# Fitting a nanobody to a strand and helix of acylphosphatase

How can one binding surface suit both a β-strand, with backbone groups available for hydrogen bonding, and a neighboring helix studded with charges? This site on a Bacteroidota acylphosphatase poses that problem, with nonpolar side chains lying among the polar ones. Every structure here is modelled, and each verdict rests on a computed assessment of the interface rather than a measured affinity.

Target sequence: MIFINFIPDHFTPVRSLEEKKLYKITVKGRVQGVGFRYSTLREARRLGICGFVRNMPDGTVYIEAEASSDVLKEFVKWCENGPGYVSSVNTSVYPPAGYSEFSIKH

Starting nanobody: QVQLVESGGGLVQAGGSLRLSCAASGFSVDTNEVAWYRQAPGKQRELVAAILGKIAKEYADFVKGRFTISRGNAKNTVYLQMNSLSVEDTAVYYCATRIKQPGGLSKRYWGQGTQVTVSS

The predicted pose of the binder on its target:
Amino acid sequence: MIFINFIPDHFTPVRSLEEKKLYKITVKGRVQGVGFRYSTLREARRLGICGFVRNMPDGTVYIEAEASSDVLKEFVKWCENGPGYVSSVNTSVYPPAGYSEFSIKH
Amino acid sequence: QVQLVESGGGLVQAGGSLRLSCAASGFSVDTNEVAWYRQAPGKQRELVAAILGKIAKEYADFVKGRFTISRGNAKNTVYLQMNSLSVEDTAVYYCATRIKQPGGLSKRYWGQGTQVTVSS
């Protein structure tokens, strides 16, 4: 029985992946009533991201964002510097849901 | 030279906790993506958690709030706090970084891995 449990001498370069993923993102802080949802819509459209953004009753902003992995990583970095005061950005990764546009939900 | 050294694995009973450490050298954990992956026997290596920015974090859906990824302050180290462990979490856990290269490519570097074994 042979276990392959070692790292190769050379690392293969990793290109940006084109496969779509879904991020479910929770943004905490002073993030409601500060233009966060509108700014999110604009940034998502700039990056070609589909999904939605909404305010949640607990004061957070919730986003579902669907795009390639590299695009989504750029997007969550944008979220941490978004309008208002952002104290945390947490995401969970899922298979794509098939969104075709980005919208604000109320 | 880029190097990643994992530690903190071991044998733990179900419901228990472990904290994994990834000591990094040759790059800064503050400016580069650092992630934990795991690989169980017969399965593909899968993402567990990543730090993507100053405060932005990514978790796999199976984590379900049980694990927390964080940075150490002045130690150039990334941690994975794993709580409420179950047998399904048994795997070799790898630390990895992704460093941008000229020409729009990225190169991924891996640590040697640390075994986590959860007994029922």

Numbering runs sequentially along each chain, without an antibody scheme. The nanobody's second binding loop, CDR2, lies along the target strand and reaches the helix. Each candidate edits the parent, meaning the best nanobody so far, and an edit carries forward only if it produces a new parent.

## 1. K57W

The backbone of CDR2's Lys57 hydrogen-bonds to the backbone of target Val89 and Thr91. What happens when its side chain becomes tryptophan?

Prediction: K57W is strongly disfavored by the calculation, which finds no reliable placement for the binder. Even where contacts run through the backbone, a bulky ring may disturb the pairing of strands.

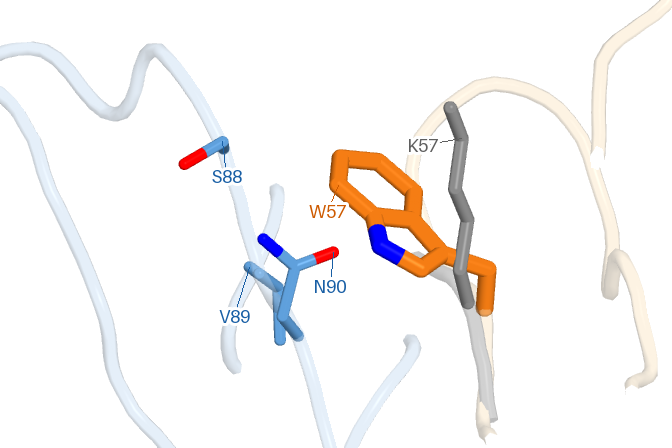
K57W is overlaid on the parent's pose near target Ser88, Val89 and Asn90, with the old side chain gray, the new one orange and target residues blue. These views use one predicted model apiece and draw its polar contacts as dashes; only those that persist from model to model count as bonds in the text.

## 2. Y59F

Binder Tyr59 continues the backbone pairing, with target Thr91 and Val93. Does removing its hydroxyl matter?

Prediction: Y59F is predicted to improve binding, and this candidate becomes the parent. Phe59 keeps the same backbone bonds. Elsewhere, binder Ile55 gains contact with target Ser87, while binder Glu33 loses its packing against target Lys73 but keeps their salt bridge. These changes do not clearly explain the gain.

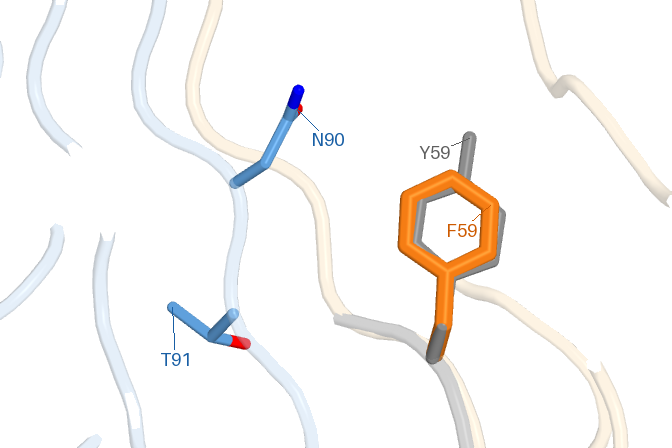
Y59F appears beside target Asn90 and Thr91.

## 3. L52W

Leu52 in CDR2 rests against Lys73 and Val76 of the target helix. How does a larger hydrophobic side chain fare here?

Prediction: This candidate is expected to be a much weaker binder, and its modelled complex is uncertain. The space against the helix probably accommodates leucine more readily than a rigid indole.

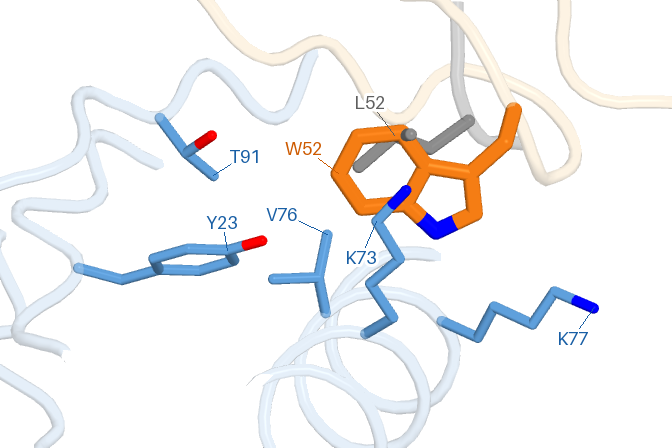
L52W is shown with target Tyr23, Lys73, Val76, Lys77 and Thr91.

## 4. E58Y

CDR2's Glu58 hydrogen-bonds to target Tyr23 and lies against both that residue and target Val93. What does tyrosine do in its place?

Prediction: Predicted binding is far weaker, with no dependable arrangement of the two proteins. Tyrosine can also form hydrogen bonds, but its long, stiff ring may fit this patch poorly.

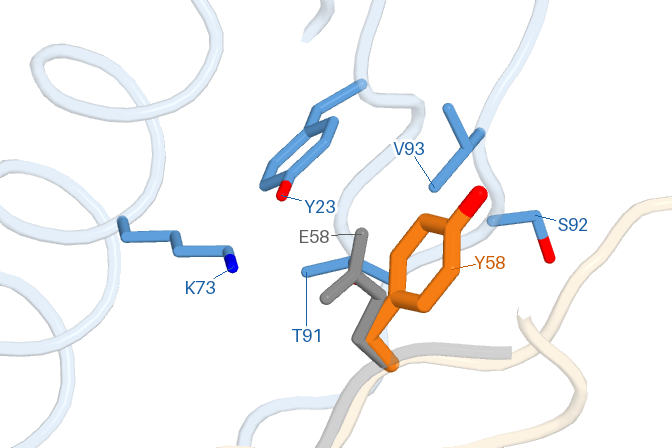
E58Y is overlaid on the parent's pose near target Tyr23, Lys73, Thr91 and Val93.

## 5. I55Y

Ile55 in CDR2 bonds through its backbone to target Glu80 and nestles against target Glu80, Val86, Ser87 and Ser88. How does this junction of helix and strand respond to an aromatic ring?

Prediction: I55Y is predicted to impair binding severely. No trustworthy pose emerges, perhaps because the broad ring crowds the junction and displaces the loop.

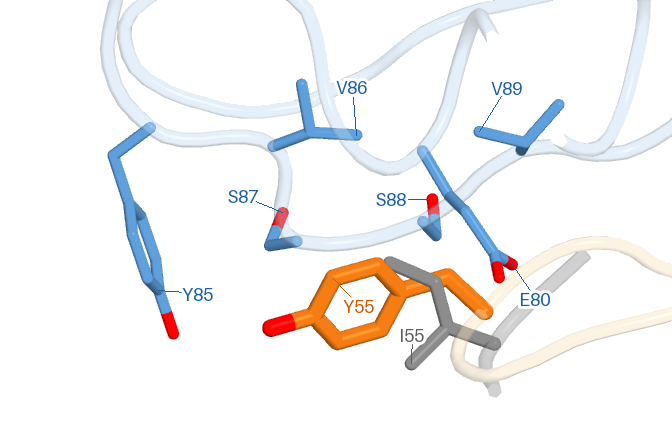
I55Y is overlaid on the parent's pose beside target Glu80 and Tyr85 through Val89.

## 6. K54R

CDR2's Lys54 contacts target Glu80 through a hydrogen bond from its own backbone. Does exchanging one positive side chain for another change anything?

Prediction: K54R is favored by the calculation and joins Y59F in the parent. Arg54 keeps the existing bond and adds hydrogen bonds to the backbone of target Glu80 and to target Asn81. Its guanidinium group spreads donors more widely than lysine's amine, which likely suits the acceptors on this part of the helix.

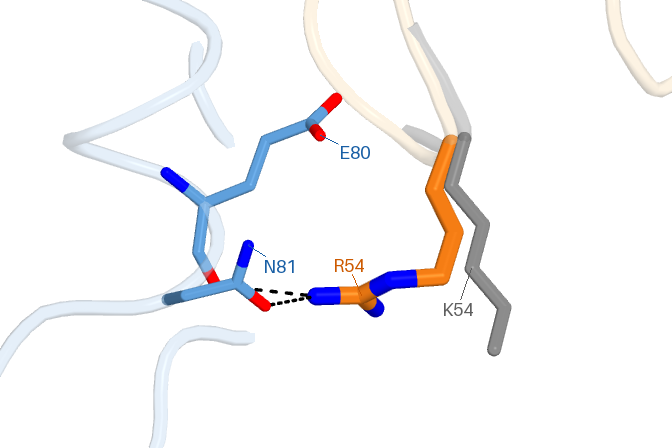
K54R is shown near target Glu80 and Asn81, with the old binder overlaid on the new pose.

## 7. I55M

Binder Ile55 still sits between target Glu80 and the strand from Val86 to Ser88. What follows if flexible, unbranched methionine replaces it?

Prediction: Predicted binding is about the same, so the parent keeps isoleucine. The pose shifts, yet Met55 touches the same residues and retains the backbone bond to target Glu80. Its flexibility probably lets it adapt without offering anything extra.

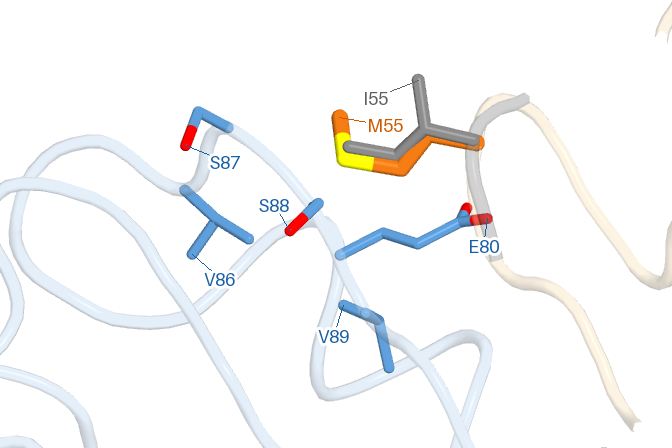
I55M is shown near target Glu80 and Val86 through Val89, with the old binder overlaid on the new pose.

## 8. R54Y

Binder Arg54 hydrogen-bonds to target Glu80 and Asn81. How does tyrosine, a neutral donor, compare?

Prediction: The candidate is predicted to bind far more weakly and cannot be positioned with confidence. A plausible reason is that this acidic spot suits a flexible, positive side chain, which both lysine and arginine supply.

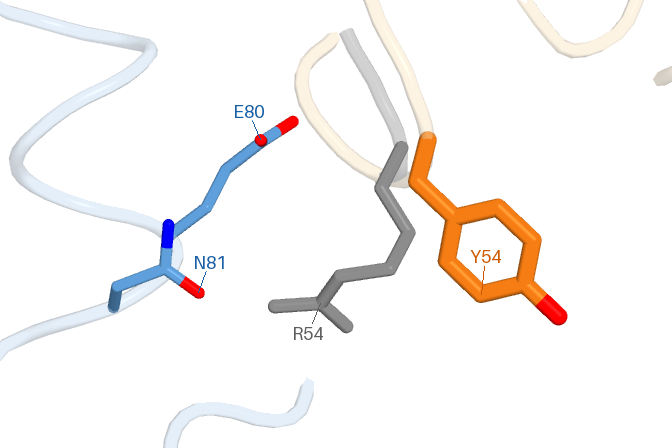
R54Y is overlaid on the parent's pose near target Glu80 and Asn81.

## 9. F59V

Binder Phe59 pairs its backbone with target Thr91 and Val93. What is the effect of valine, a smaller residue common in β-strands?

Prediction: The calculation strongly disfavors F59V and leaves the complex unresolved. Since tyrosine and phenylalanine both support the pairing, an aromatic ring may brace this stretch of the nanobody, although the interface contacts cannot establish that.

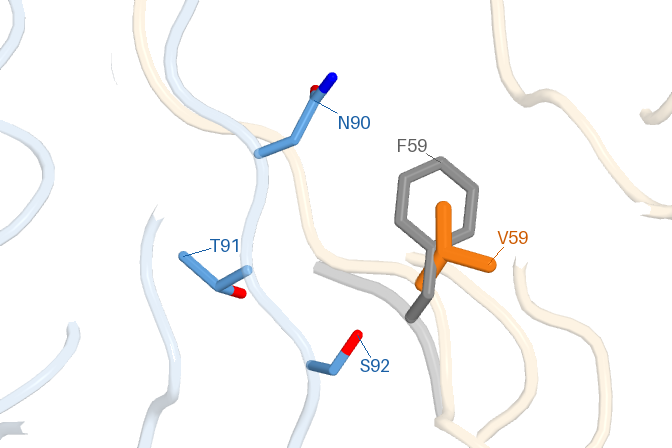
F59V is overlaid on the parent's pose beside target Asn90, Thr91 and Ser92.

## 10. E33M

Over in CDR1, Glu33 forms a salt bridge with target Lys73. What if uncharged methionine takes its place?

Prediction: A much weaker binder is expected, and no convincing pose is found. Methionine cannot form the salt bridge. That loss may be especially costly because binder Arg98 puts another positive charge near target Lys73.

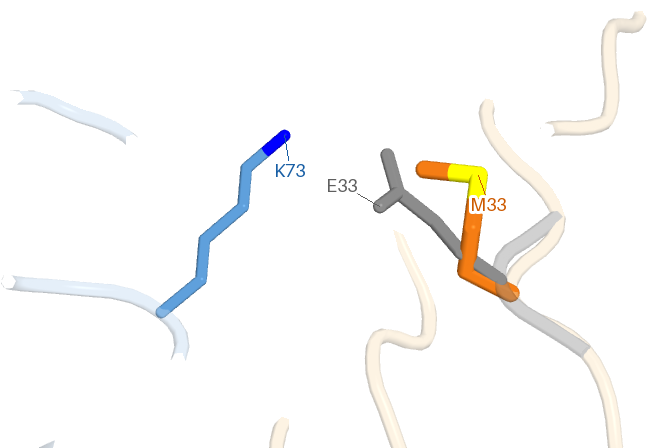
E33M is overlaid on the parent's pose next to target Lys73.

## 11. L52D

In the present parent, binder Leu52 leans on target Lys73. How does a negative charge fare beside that lysine?

Prediction: L52D is predicted to impair binding greatly, leaving the binder's position uncertain. Aspartate removes nonpolar surface and is costly to strip of water, a price the nearby charge probably fails to repay.

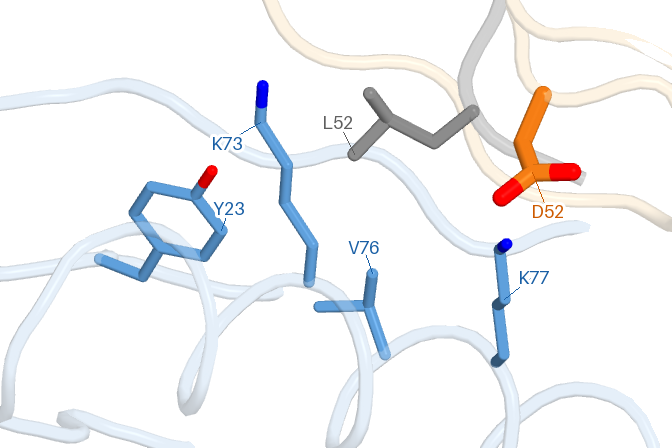
L52D is overlaid on the parent's pose near target Tyr23, Lys73, Val76 and Lys77.

## 12. A56L

CDR2's Ala56 touches target Val76, Glu80 and Val89, and its backbone bonds to that glutamate. What happens when its methyl group grows into a leucine side chain?

Prediction: Predicted binding is much weaker, and the model settles on no credible complex. Leucine matches the target valines chemically, but alanine may already fill the available room.

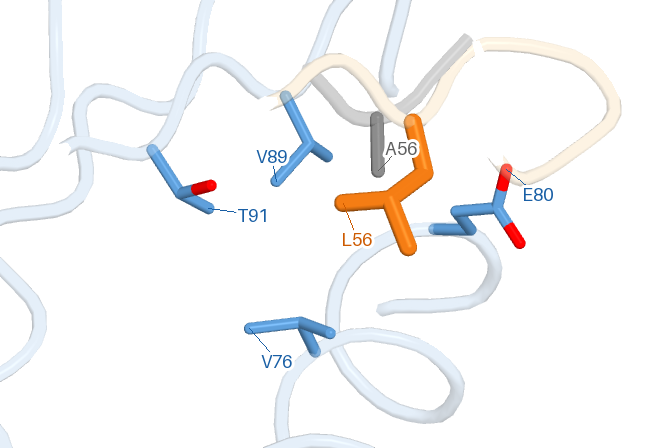
A56L appears among target Val76, Glu80, Val89 and Thr91.

## 13. L52W

Binder Leu52 contacts target Lys73 in a parent that now carries K54R. How does tryptophan behave in this background?

Prediction: L52W is again strongly disfavored by the calculation, without a reliable pose. Taken with the aspartate result, this suggests a need for both moderate size and nonpolar character.

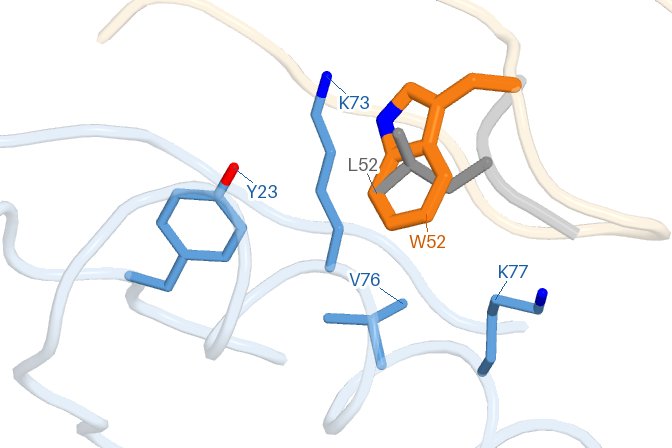
L52W is drawn with target Tyr23, Lys73, Val76 and Lys77.

## 14. E58L

Binder Glu58 still lies against target Tyr23 and Val93, hydrogen-bonding to the tyrosine. What comes of trading its carboxylate for leucine's branched hydrocarbon?

Prediction: This candidate is predicted to bind more tightly and becomes the parent. Leu58 fits against target Tyr23, Thr91 and Val93. The hydrogen bond to Tyr23 disappears, as does one from binder Lys57's backbone to target Thr91, though the strand pairing persists. Compact nonpolar packing likely outweighs those losses, in a space where tyrosine may be too large.

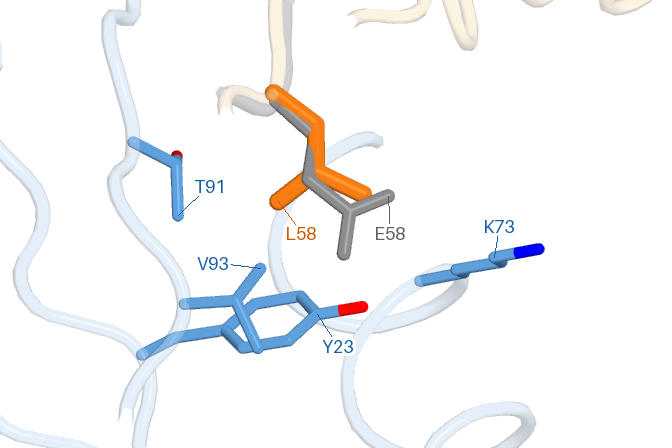
E58L is shown with target Tyr23, Lys73, Thr91 and Val93.

## 15. I55T

Binder Ile55 retains its contacts with target Glu80, Val86, Ser87 and Ser88. How does threonine, similarly branched but smaller and polar, compare?

Prediction: Computed binding is essentially unchanged, and isoleucine stays. Thr55 loses contact with target Val86 but hydrogen-bonds to the backbone of target Ser87, so the gain and loss may cancel.

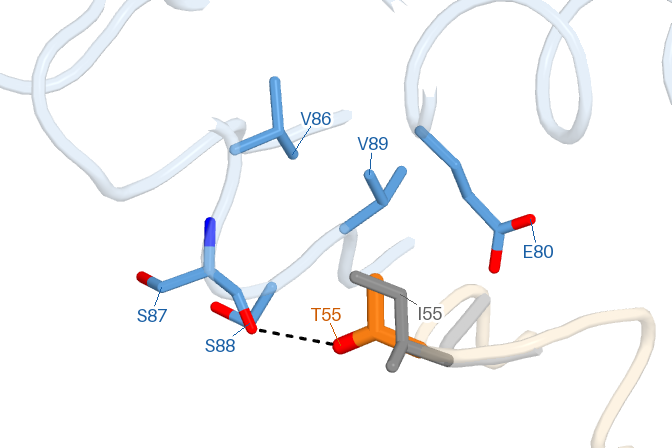
I55T appears beside target Glu80 and Val86 through Val89.

## 16. I55R

Binder Ile55 touches the acidic target Glu80 as well as the strand from Val86 to Ser88. What does a long, positive arginine do there?

Prediction: I55R is predicted to impair binding. In a shifted pose, Arg55 adds hydrogen bonds to the backbone of target Glu80, Val86 and Val89, but its packing shrinks to target Ser87. Binder Lys107 gains contact with target Phe11, while binder Arg54 loses its bond to the target Glu80 backbone and binder Ala56 leaves target Val89. The new bonds seem to come at the expense of the loop's overall fit.

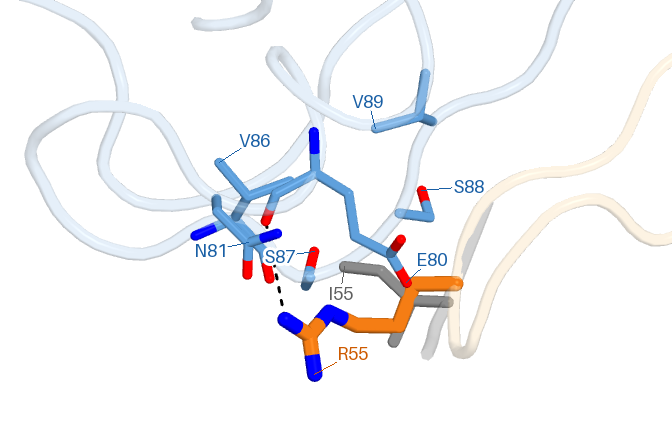
I55R is drawn with target Glu80, Asn81 and Val86 through Val89.

## 17. A56H

Binder Ala56 now sits against target Glu80 and Val89, with its backbone bonded to the glutamate. How does histidine, which can both pack and hydrogen-bond, fare?

Prediction: This candidate is expected to be a far weaker binder. His56 touches target Val76, Glu80, Val89 and Thr91 and hydrogen-bonds to Thr91, and its neighbors gain backbone bonds to the target strand. However, the backbones of binder residues 54 and 56 release target Glu80, and binder Glu33 and Leu52 both lose target Lys73. As with leucine, bulk is the likely problem, here apparently levering the binder away from the helix.

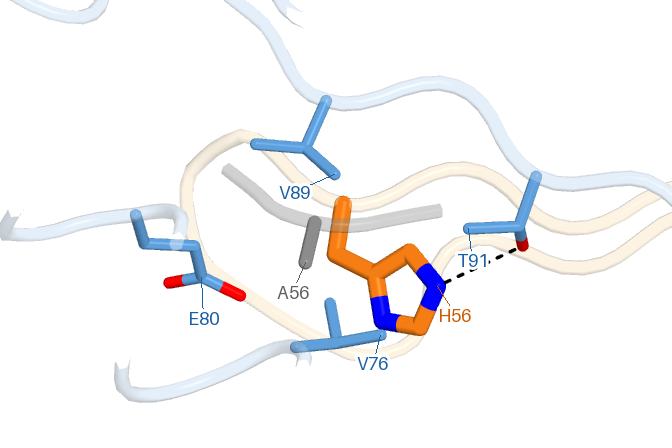
A56H appears among target Val76, Glu80, Val89 and Thr91.

## What this target wants from a binder

The best design carries K54R+E58L+Y59F, and its predicted binding is far stronger than that of the starting nanobody, with a confidently modelled interface.

Final sequence: QVQLVESGGGLVQAGGSLRLSCAASGFSVDTNEVAWYRQAPGKQRELVAAILGRIAKLFADFVKGRFTISRGNAKNTVYLQMNSLSVEDTAVYYCATRIKQPGGLSKRYWGQGTQVTVSS

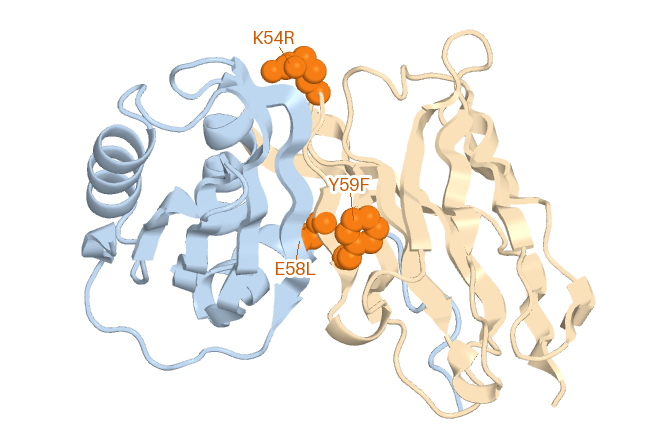
The final complex shows the target in pale blue and the binder in pale orange, with the side chains of K54R+E58L+Y59F as orange spheres.

The predictions favor an interface carried by CDR2. The backbones of binder Lys57 and Phe59 pair with target Val89, Thr91 and Val93, while those of binder residues 54 to 56 hold target Glu80. Outside that loop, binder Glu33 forms a salt bridge with target Lys73. Binder Arg98 pairs with target Asp70 and framework Asp61 touches target Tyr94, though no candidate tests either.

Among the binder side chains tried, the calculation prefers an acid at 33, leucine at 52 and 58, arginine at 54, small alanine at 56 and phenylalanine at 59. Position 55 is more forgiving, accepting isoleucine, methionine or threonine, but not tyrosine or arginine. The predictions argue against removing the charge at 33 or 54, placing an acid at 52, enlarging 56 or losing the ring at 59. They also disfavor every aromatic ring introduced from 52 to 58, which suggests that side chains here serve best when they leave the loop's backbone seated against both strand and helix.